# Designing a minibinder for RNA polymerase sigma factor SigI

The target is RNA polymerase sigma factor SigI from Bacillales.

Target sequence: MFLSFMQEVFNKKSYAALNELVLKAKNGDERVMNDLLIEFTPFMKKTASFVCKRSIDEHDDEFSIAMSGFHEAVLQFNPAEDSSLTTFSHLIIKRRLIDYFRKEATRNDVIHLLKDEDKTTGLDVQQYVFDRSSIVSYSKEQQAEERREEIIEYTKLLKNYGLSFQELAMSSPKHTDSRKTAIHIAQIIAETPEFYHYLIANKKLPVKELESTVEVSRKTIERQRKYIIAVVLLLNSHFVYIKEYIKGELI

Starting binder sequence: DRERQRERLREKEERYSALLKKALVAIKEAEEAGDEDRAEINRFIAFRNSFGVFMMSIASYIASQ

The predicted pose of the binder on its target:
Amino acid sequence: MFLSFMQEVFNKKSYAALNELVLKAKNGDERVMNDLLIEFTPFMKKTASFVCKRSIDEHDDEFSIAMSGFHEAVLQFNPAEDSSLTTFSHLIIKRRLIDYFRKEATRNDVIHLLKDEDKTTGLDVQQYVFDRSSIVSYSKEQQAEERREEIIEYTKLLKNYGLSFQELAMSSPKHTDSRKTAIHIAQIIAETPEFYHYLIANKKLPVKELESTVEVSRKTIERQRKYIIAVVLLLNSHFVYIKEYIKGELI
Amino acid sequence: DRERQRERLREKEERYSALLKKALVAIKEAEEAGDEDRAEINRFIAFRNSFGVFMMSIASYIASQ
């Protein structure tokens, strides 16, 4: 079972515990490796679905590629490099899926064009040499670019709710207690499917039902609604690089 | 140590907020002057710092738990 973002960031021991398990798997502990593969299956499916732009499950070839990519990521992961397993594995999975699609496109339709084009970009994949230093540098630069793309997508998502980061920055709760209340409500919505689905469908909070579930007045919920909506959308997103950026600020 | 982390995050949030307010003023001034290039630059600065304020508000909540 994959831990929620809030559970991961509230417990710094989870970070250390995960790194311990990764080290055991790297050293040949097959039971730990299998446990990691099972635990991260939802992440692999979400990552593959995100890259492929369609729903991917265990029966798709793309899932097998994602699992192979994640397995490789565990074997190559180095906690001393300060990257997270999540962002590192996401990059490896994405790269492998893109390579898979490129090979399929080449096989199917572009033989005529390849005769005229010669060795275009990336065709010499078999000359690719694994360089740990190069991969780390590329990974950090690529992580920043992936985060930028996620920020653009998050901006578009917020716009569907009539929200902007400027609006949120100006209306964010400034008092500690108000901020705690708003994020606590957002967690409840993100973890409660009927509340989350109501939000997605109606573009507004289920205030009446929320009031009966939380120990907070309707007026307080309405006052904080913009901030709450933004946090819910982030919590249930697959914005991996934004989430890791927040985690990085806590170290 | 924990208190130092929270103060660092609060300082970052305040810095982003100050830069955002400055950028908002600069946008208005550029628009009134008809300087669309300067207005666009400051719109990007405002966007970046608005994202910063929002992210730091979440990070500082987590650090306070």
């Amino acid at each position: 079972m994959f831990l929620s973002f809030m559970q991961e960031v509230f417990n710094k021991k989870s970070y250390a515990a995960l790194n311990e398990l990764v080290l055991k798997a790297k050293n040949g502990d097959e039971r730990v490796m299998n446990d990691l593969l099972i635990e991260f299956t939802p992440f692999m499916k979400k990552t593959a679905s995100f890259v492929c732009k369609r729903s991917i499950d265990e029966h798709d070839d793309e899932f097998s590629i994602a699992m192979s990519g994640f397995h490789e990521a565990v074997l190559q992961f180095n906690p001393a490099e300060d990257s997270s397993l999540t962002t590192f594995s996401h990059l490896i999975i994405k790269r492998r899926l893109i390579d898979y699609f490129r090979k399929e496109a080449t096989r199917n339709d572009v033989i005529h064009l390849l005769k005229d084009e010669d060795k275009t970009t990336g065709l010499d994949v078999q000359q690719y040499v694994f360089d740990r230093s190069s991969i780390v540098s590329y990974s950090k630069e690529q992580q920043a670019e992936e985060r930028r793309e996620e920020i653009i997508e998050y901006t578009k998502l917020l716009k569907n709710y009539g929200l902007s980061f400027q609006e949120l920055a100006m209306s964010s709760p400034k008092h500690t207690d108000s901020r705690k209340t708003a994020i606590h409500i957002a967690q409840i919505i993100a973890e409660t499917p009927e509340f989350y689905h109501y939000l997605i469908a109606n573009k507004k909070l289920p205030v009446k039902e929320l009031e009966s579930t939380v120990e907070v007045s309707r007026k307080t919920i309405e006052r904080q609604r913009k901030y709450i909506i933004a946090v819910v959308l982030l919590l249930n997103s697959h914005f991996v690089y934004i989430k890791e950026y927040i985690k990085g600020e806590l170290i | 140590d924990r208190e130092r982390q929270r103060e660092r995050l609060r300082e970052k949030e305040e810095r982003y907020s100050a830069l955002l307010k400055k950028a908002l003023v600069a946008i208005k001034e550029a628009e009134e002057a008809g300087d669309e290039d300067r207005a666009e630059i400051n719109r990007f600065i405002a966007f970046r710092n608005s994202f910063g304020v929002f992210m730091m508000s979440i990070a500082s909540y987590i650090a306070s738990q």

All structures and binding outcomes here are computed predictions, not measurements.

## Design 1

Is mutating the binder's lysine 12 to isoleucine, phenylalanine 54 to leucine and alanine 63 to leucine a predicted downgrade from the parent sequence, here the starting binder?

Yes, a downgrade. In helix 2, Phe54 lies against the target's Tyr154, Phe165, Leu168, Tyr227, Ala230 and Val231; the smaller leucine keeps only the tyrosines. Ile12 gives up helix 1's lysine salt bridge to target Glu249, Leu63 meets target Phe10, and the binder shifts. Either loss could contribute.

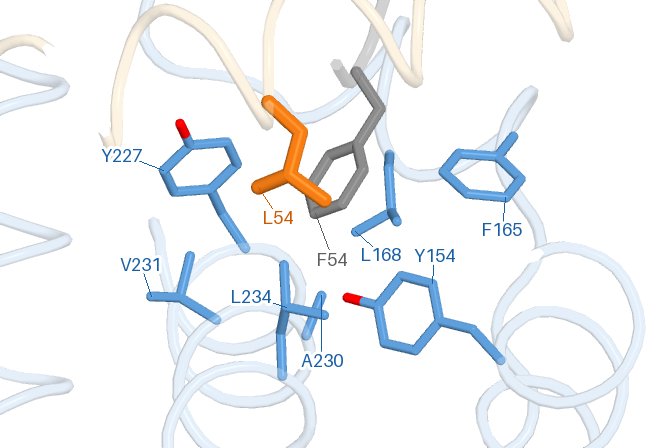
Phenylalanine 54 to leucine, old side chain gray and new orange, with target residues including Tyr154, Phe165 and Tyr227 in blue. Each close-up shows one of several predicted models, with close polar atoms joined by dashes; a bond that most other predictions lack is treated as absent in the text.

## Design 2

True or false: mutating isoleucine 58 to valine weakens predicted binding.

True. This helix 2 position still touches target Ile246, but valine is one carbon shorter and probably fills the hydrophobic space less well.

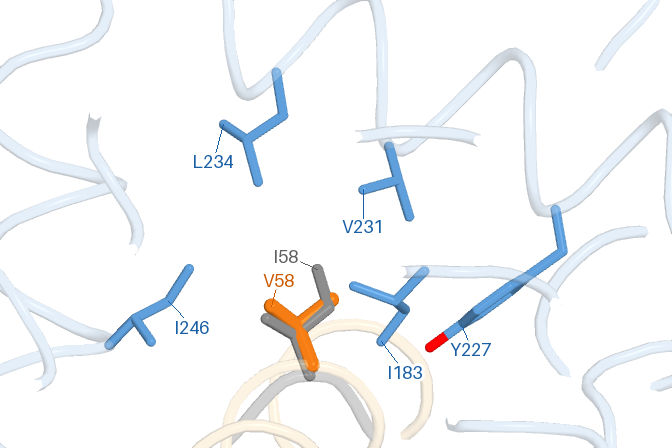
Isoleucine 58 to valine, near target Val231 and Ile246.

## Design 3

Is the binder predicted to bind better with alanine 63 mutated to leucine?

Yes, better, and this becomes the parent sequence. Both side chains, near the end of helix 2, only graze target Leu250, so the contacts do not explain the gain. The mutation is unlikely to be what hurt design 1.

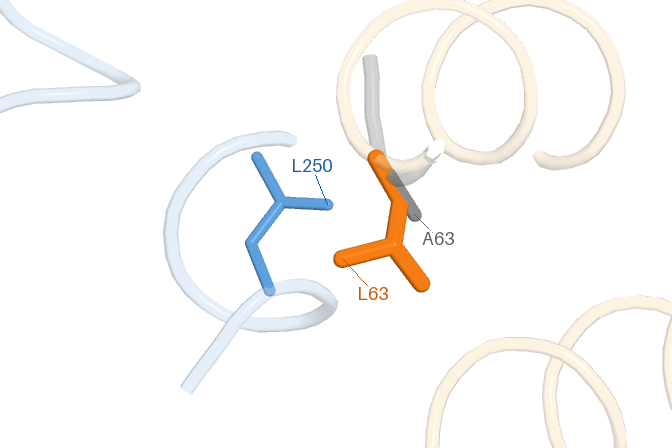
Alanine 63 to leucine, beside target Leu250.

## Design 4

Should mutating leucine 24 to glutamine, isoleucine 58 to valine and glutamine 65 to arginine count as a predicted downgrade?

Yes. Position 24 in helix 1 loosens its contact with target Gln166, Val58 scarcely reaches target Ile246, and the terminal Arg65 keeps glutamine's contact with target Phe10. Valine is a suspect after design 2, though the other mutations may contribute.

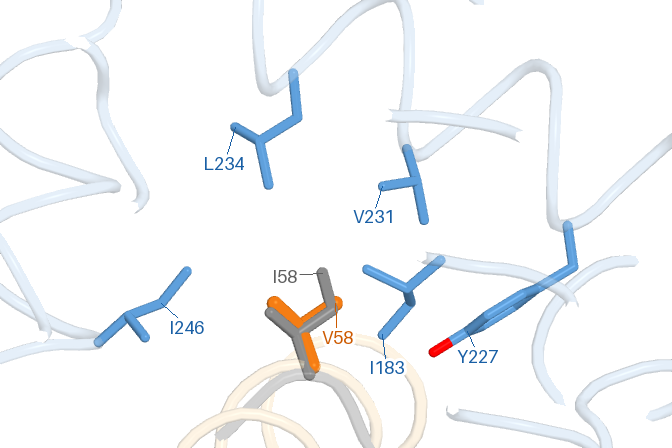
Isoleucine 58 to valine, with target Tyr227, Val231 and Ile246.

## Design 5

True or false: mutating leucine 9 to lysine, leucine 20 to isoleucine and isoleucine 62 to valine lowers predicted affinity.

True, and greatly. In helix 1, Lys9 gains a salt bridge and a backbone hydrogen bond with target Glu249, while position 20 remains marginal near target Ala169. In helix 2, shortening Ile62 loses target Met6 and Val9, keeping Leu250. That lost hydrophobic contact is a plausible cause, but is not tested alone.

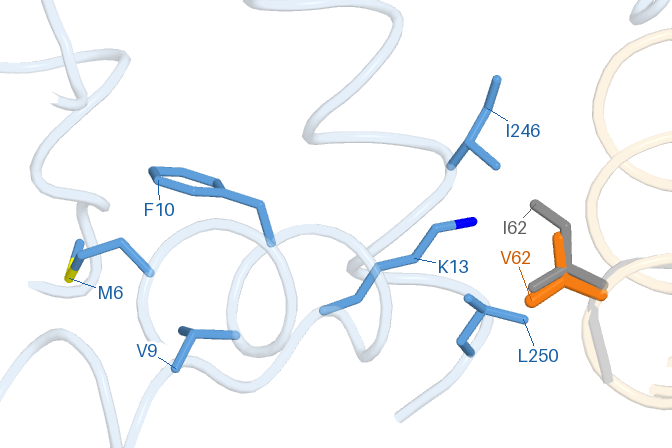
Isoleucine 62 to valine, with target Met6, Val9, Phe10 and Leu250.

## Design 6

Does predicted binding improve on mutating glutamine 5 to methionine, serine 57 to glutamate and isoleucine 58 to tryptophan?

No, it is far worse, and the binder cannot be placed reliably. In the parent sequence, Gln5 hydrogen-bonds to the backbone of target Leu250, Ser57 hydrogen-bonds to target Tyr227, and Ile58 rests against target Ile246. Methionine's side chain cannot donate such a bond, and the larger glutamate and tryptophan may crowd helix 2's binding face.

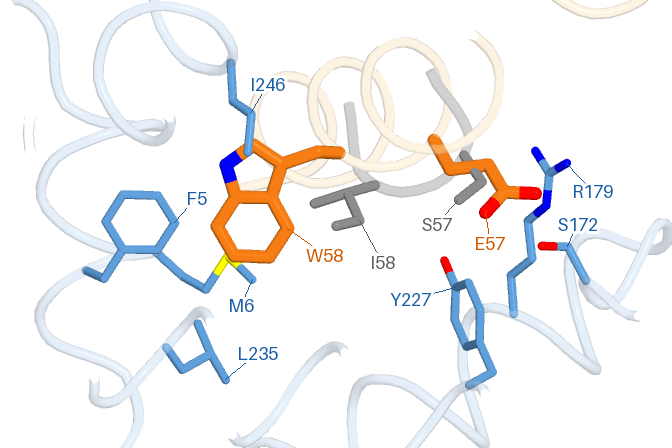
Isoleucine 58 to tryptophan and serine 57 to glutamate, overlaid on the earlier pose near target Arg179, Tyr227 and Ile246.

## Design 7

Is the isoleucine 58 to leucine variant a predicted step down from the parent sequence?

Yes. Leucine keeps target Ile246 and adds Ile183, but the binder's Ile62 and Gln65 lose target Val9 and Phe10, respectively. Leucine and isoleucine are the same size, so shape appears to matter too.

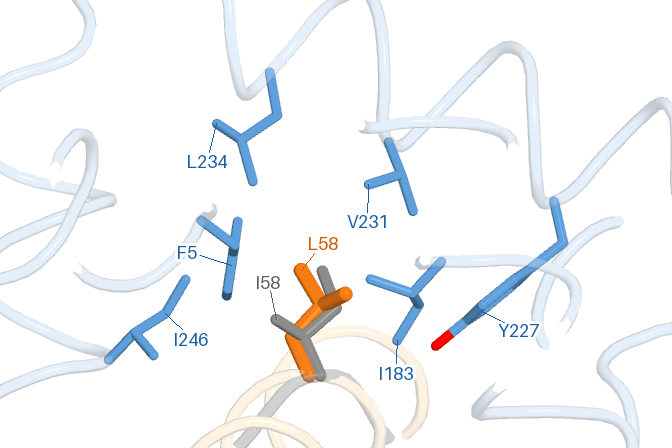
Isoleucine 58 to leucine, near target Ile183 and Ile246.

## Design 8

True or false: with leucine 9 to lysine as the only mutation, the binder is predicted to bind less tightly.

True. Leucine only brushes target Glu249, whereas lysine forms a salt bridge and a backbone hydrogen bond with it, so the contacts leave the loss unexplained. The milder drop than in design 5 suggests that the mutations at 20 or 62 add harm there.

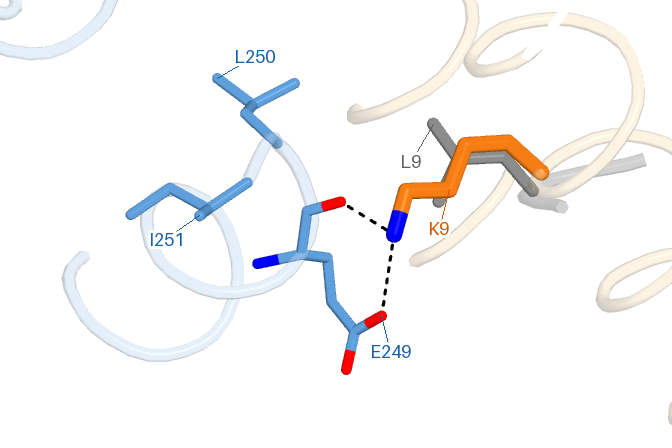
Leucine 9 to lysine, with target Glu249, Leu250 and Ile251.

## Design 9

Is binding expected to improve with arginine 48 mutated to alanine?

No, it is predicted to be far worse. Neither residue at this helix 2 position contacts the target consistently, and the binder's Ser57 losing its packing with target Tyr227 hardly explains so large a drop. Arginine may support the binder's own fold.

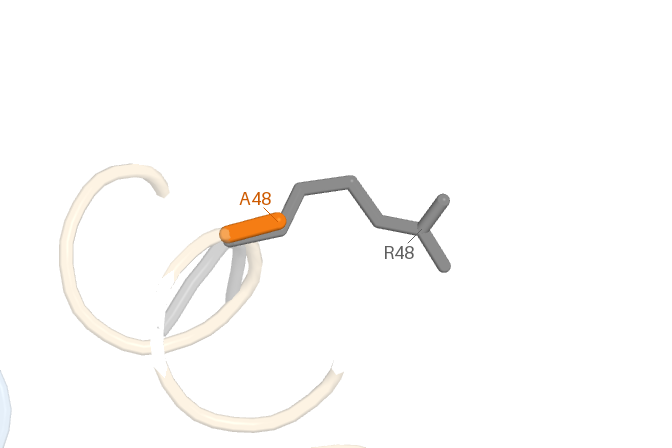
Arginine 48 to alanine, with no target residue close enough to draw.

## Design 10

Would mutating asparagine 49 to leucine be a predicted downgrade?

No, essentially a lateral move, and the parent sequence stays. Neither side chain at this helix 2 position has lasting contact with the target, which may be why trading polar for hydrophobic matters little.

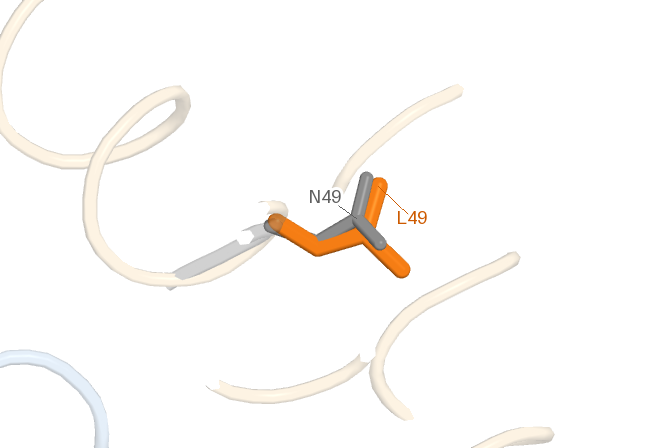
Asparagine 49 to leucine, with no target residue near enough to show.

## Design 11

True or false: the phenylalanine 51 to tryptophan variant has weaker predicted binding than the parent sequence.

False; it is roughly equal, and the mutation is not kept. Tryptophan preserves this helix 2 position's contacts with target Ile151 and Phe165 and adds Ile242. The hydrophobic patch seems to accept a larger ring without rewarding it.

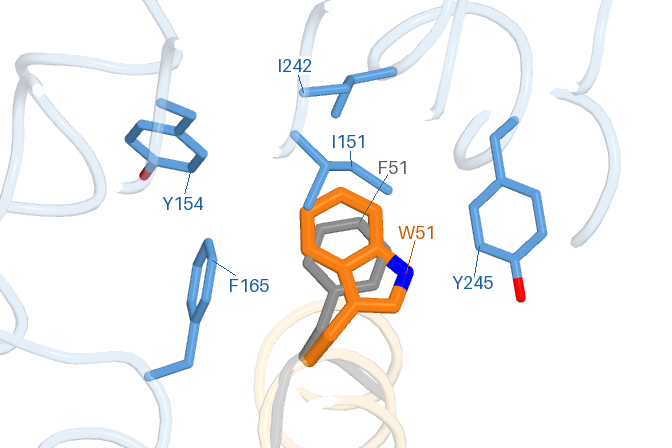
Phenylalanine 51 to tryptophan, with target Ile151, Phe165 and Ile242.

## Design 12

Does the modelled binder do better on mutating leucine 24 to arginine, serine 57 to threonine and tyrosine 61 to leucine?

No, far worse. Arg24 replaces packing against target Gln166 with a hydrogen bond. Thr57 hydrogen-bonds to target Ser172 instead of Tyr227. Along helix 2, Leu61 keeps tyrosine's contact with target Ile183 but trades Lys180 for Arg179 and Tyr227, and the binder's Phe54 loses target Val231. Losing the ring or the original hydrogen bond may matter, but the effects cannot be separated.

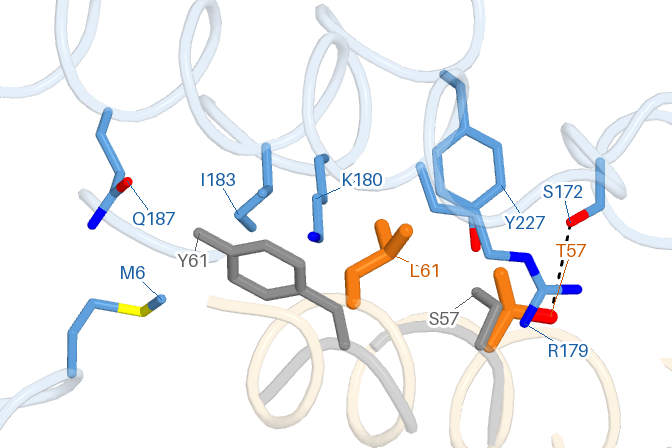
Tyrosine 61 to leucine and serine 57 to threonine, with target Ser172, Lys180, Ile183 and Tyr227.

## Design 13

Should the methionine 56 to glutamate variant be considered a predicted downgrade?

Yes, a large one. In helix 2, methionine lies against target Tyr245 and Glu249. With glutamate, the binder adopts a different pose, where this side chain only skims target Leu250. Repulsion from Glu249 and lost nonpolar contact are likely reasons.

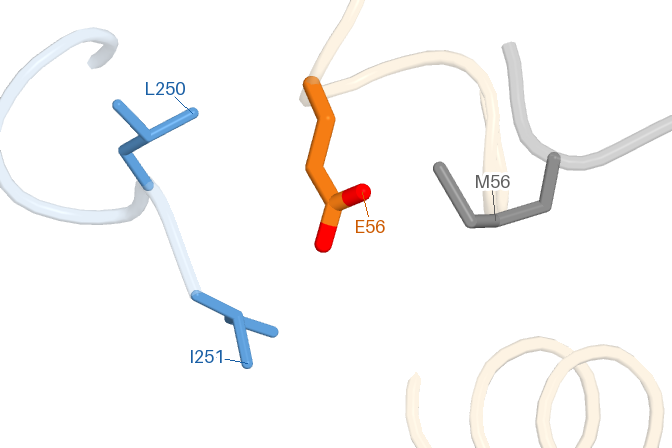
Methionine 56 to glutamate, with the old binder overlaid on the new pose near target Leu250 and Ile251.

## Design 14

True or false: mutating phenylalanine 51 to leucine loosens predicted binding.

True. Leucine still touches target Ile151 and Phe165. Since tryptophan is tolerated here, this patch probably prefers the broad surface of an aromatic ring.

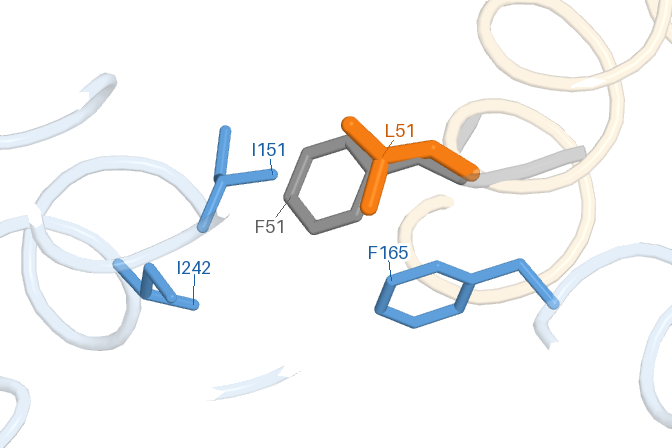
Phenylalanine 51 to leucine, with target Ile151, Phe165 and Ile242.

## Design 15

Is predicted binding better with serine 60 mutated to phenylalanine?

No, worse. This helix 2 serine lightly touches target Arg179 and hydrogen-bonds to it in several related models. Phenylalanine instead leans on target Thr176, and its bulky nonpolar ring may suit these polar neighbors poorly.

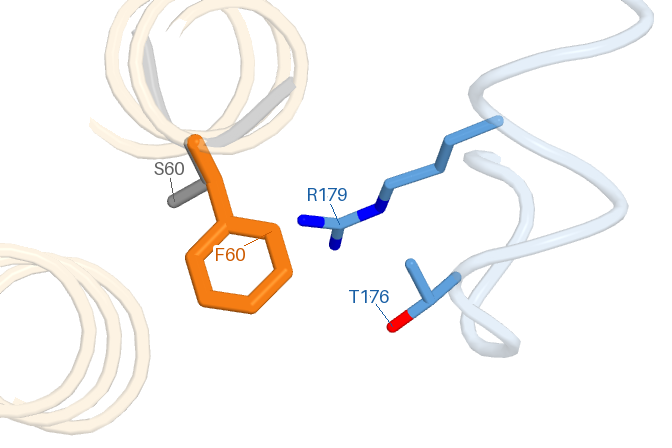
Serine 60 to phenylalanine, near target Thr176 and Arg179.

## Design 16

Is mutating leucine 19 to alanine, phenylalanine 44 to glutamate and glycine 52 to lysine a predicted downgrade?

No, an upgrade, and all three mutations are kept. Positions 19 in helix 1 and 44 in helix 2 make no consistent target contact before or after, and Lys52 just reaches target Tyr245. The binder's Phe51 gains target Tyr245 and its Ile58 gains target Val231, although its Arg2 comes near the like-charged target Lys12. Replacing a flexible glycine may steady helix 2, but no single mutation can be credited.

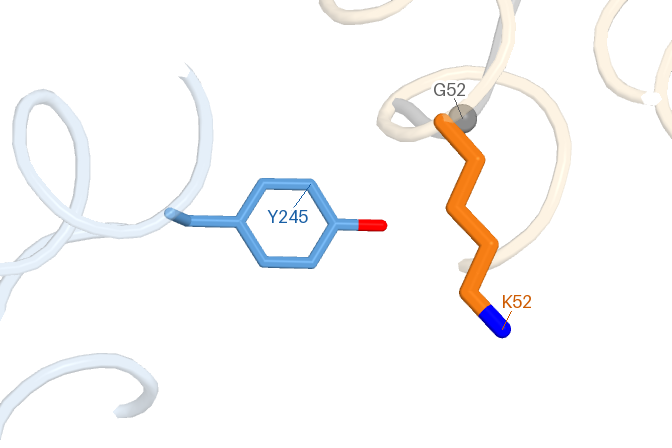
Glycine 52 to lysine, beside target Tyr245.

## What the predictions favor

Design 16 is the best overall, combining its three mutations with alanine 63 to leucine. It has a confidently modelled interface and is predicted to bind far better than the starting binder.

Final binder sequence: DRERQRERLREKEERYSAALKKALVAIKEAEEAGDEDRAEINREIAFRNSFKVFMMSIASYILSQ

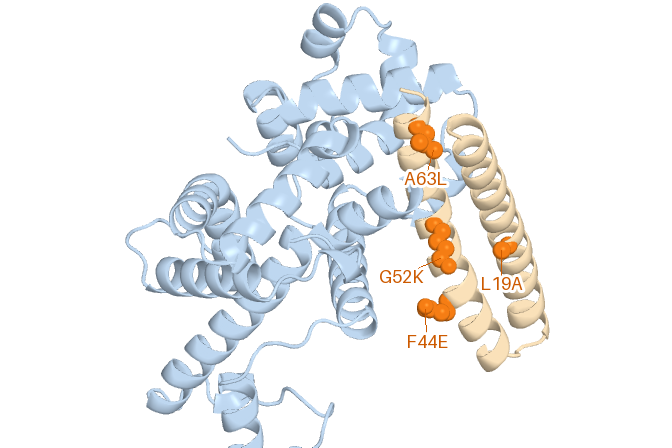
The final complex, target pale blue and binder pale orange, with side chains that differ from the start as orange spheres.

The predictions favor a largely hydrophobic face on binder helix 2. Phe47, Phe51 and Phe54 gather around target Phe165, with an aromatic preferred at 51 and probably at 54. Met55 and Met56 meet target Tyr245. Position 58, against target Val231 and Ile246, prefers isoleucine to valine or leucine. Tyr61 lies against target Ile183, Ile62 against target Val9 and Phe10, and the beneficial Leu63 beside target Leu250.

Polar contacts complete the modelled interface. The binder's small Ser57 and Ser60 hydrogen-bond to target Tyr227 and Arg179, respectively, while its Lys12 and Glu13 pair with target Glu249 and Arg179. The evidence for keeping Lys12, Phe54, Ser57, Tyr61 and Ile62 comes only from combined mutations.

The predictions argue against shrinking the binder's hydrophobic contact residues, placing glutamate at 56, phenylalanine at 60 or lysine at 9, and trimming Arg48 to alanine, even though it makes no steady contact with the target.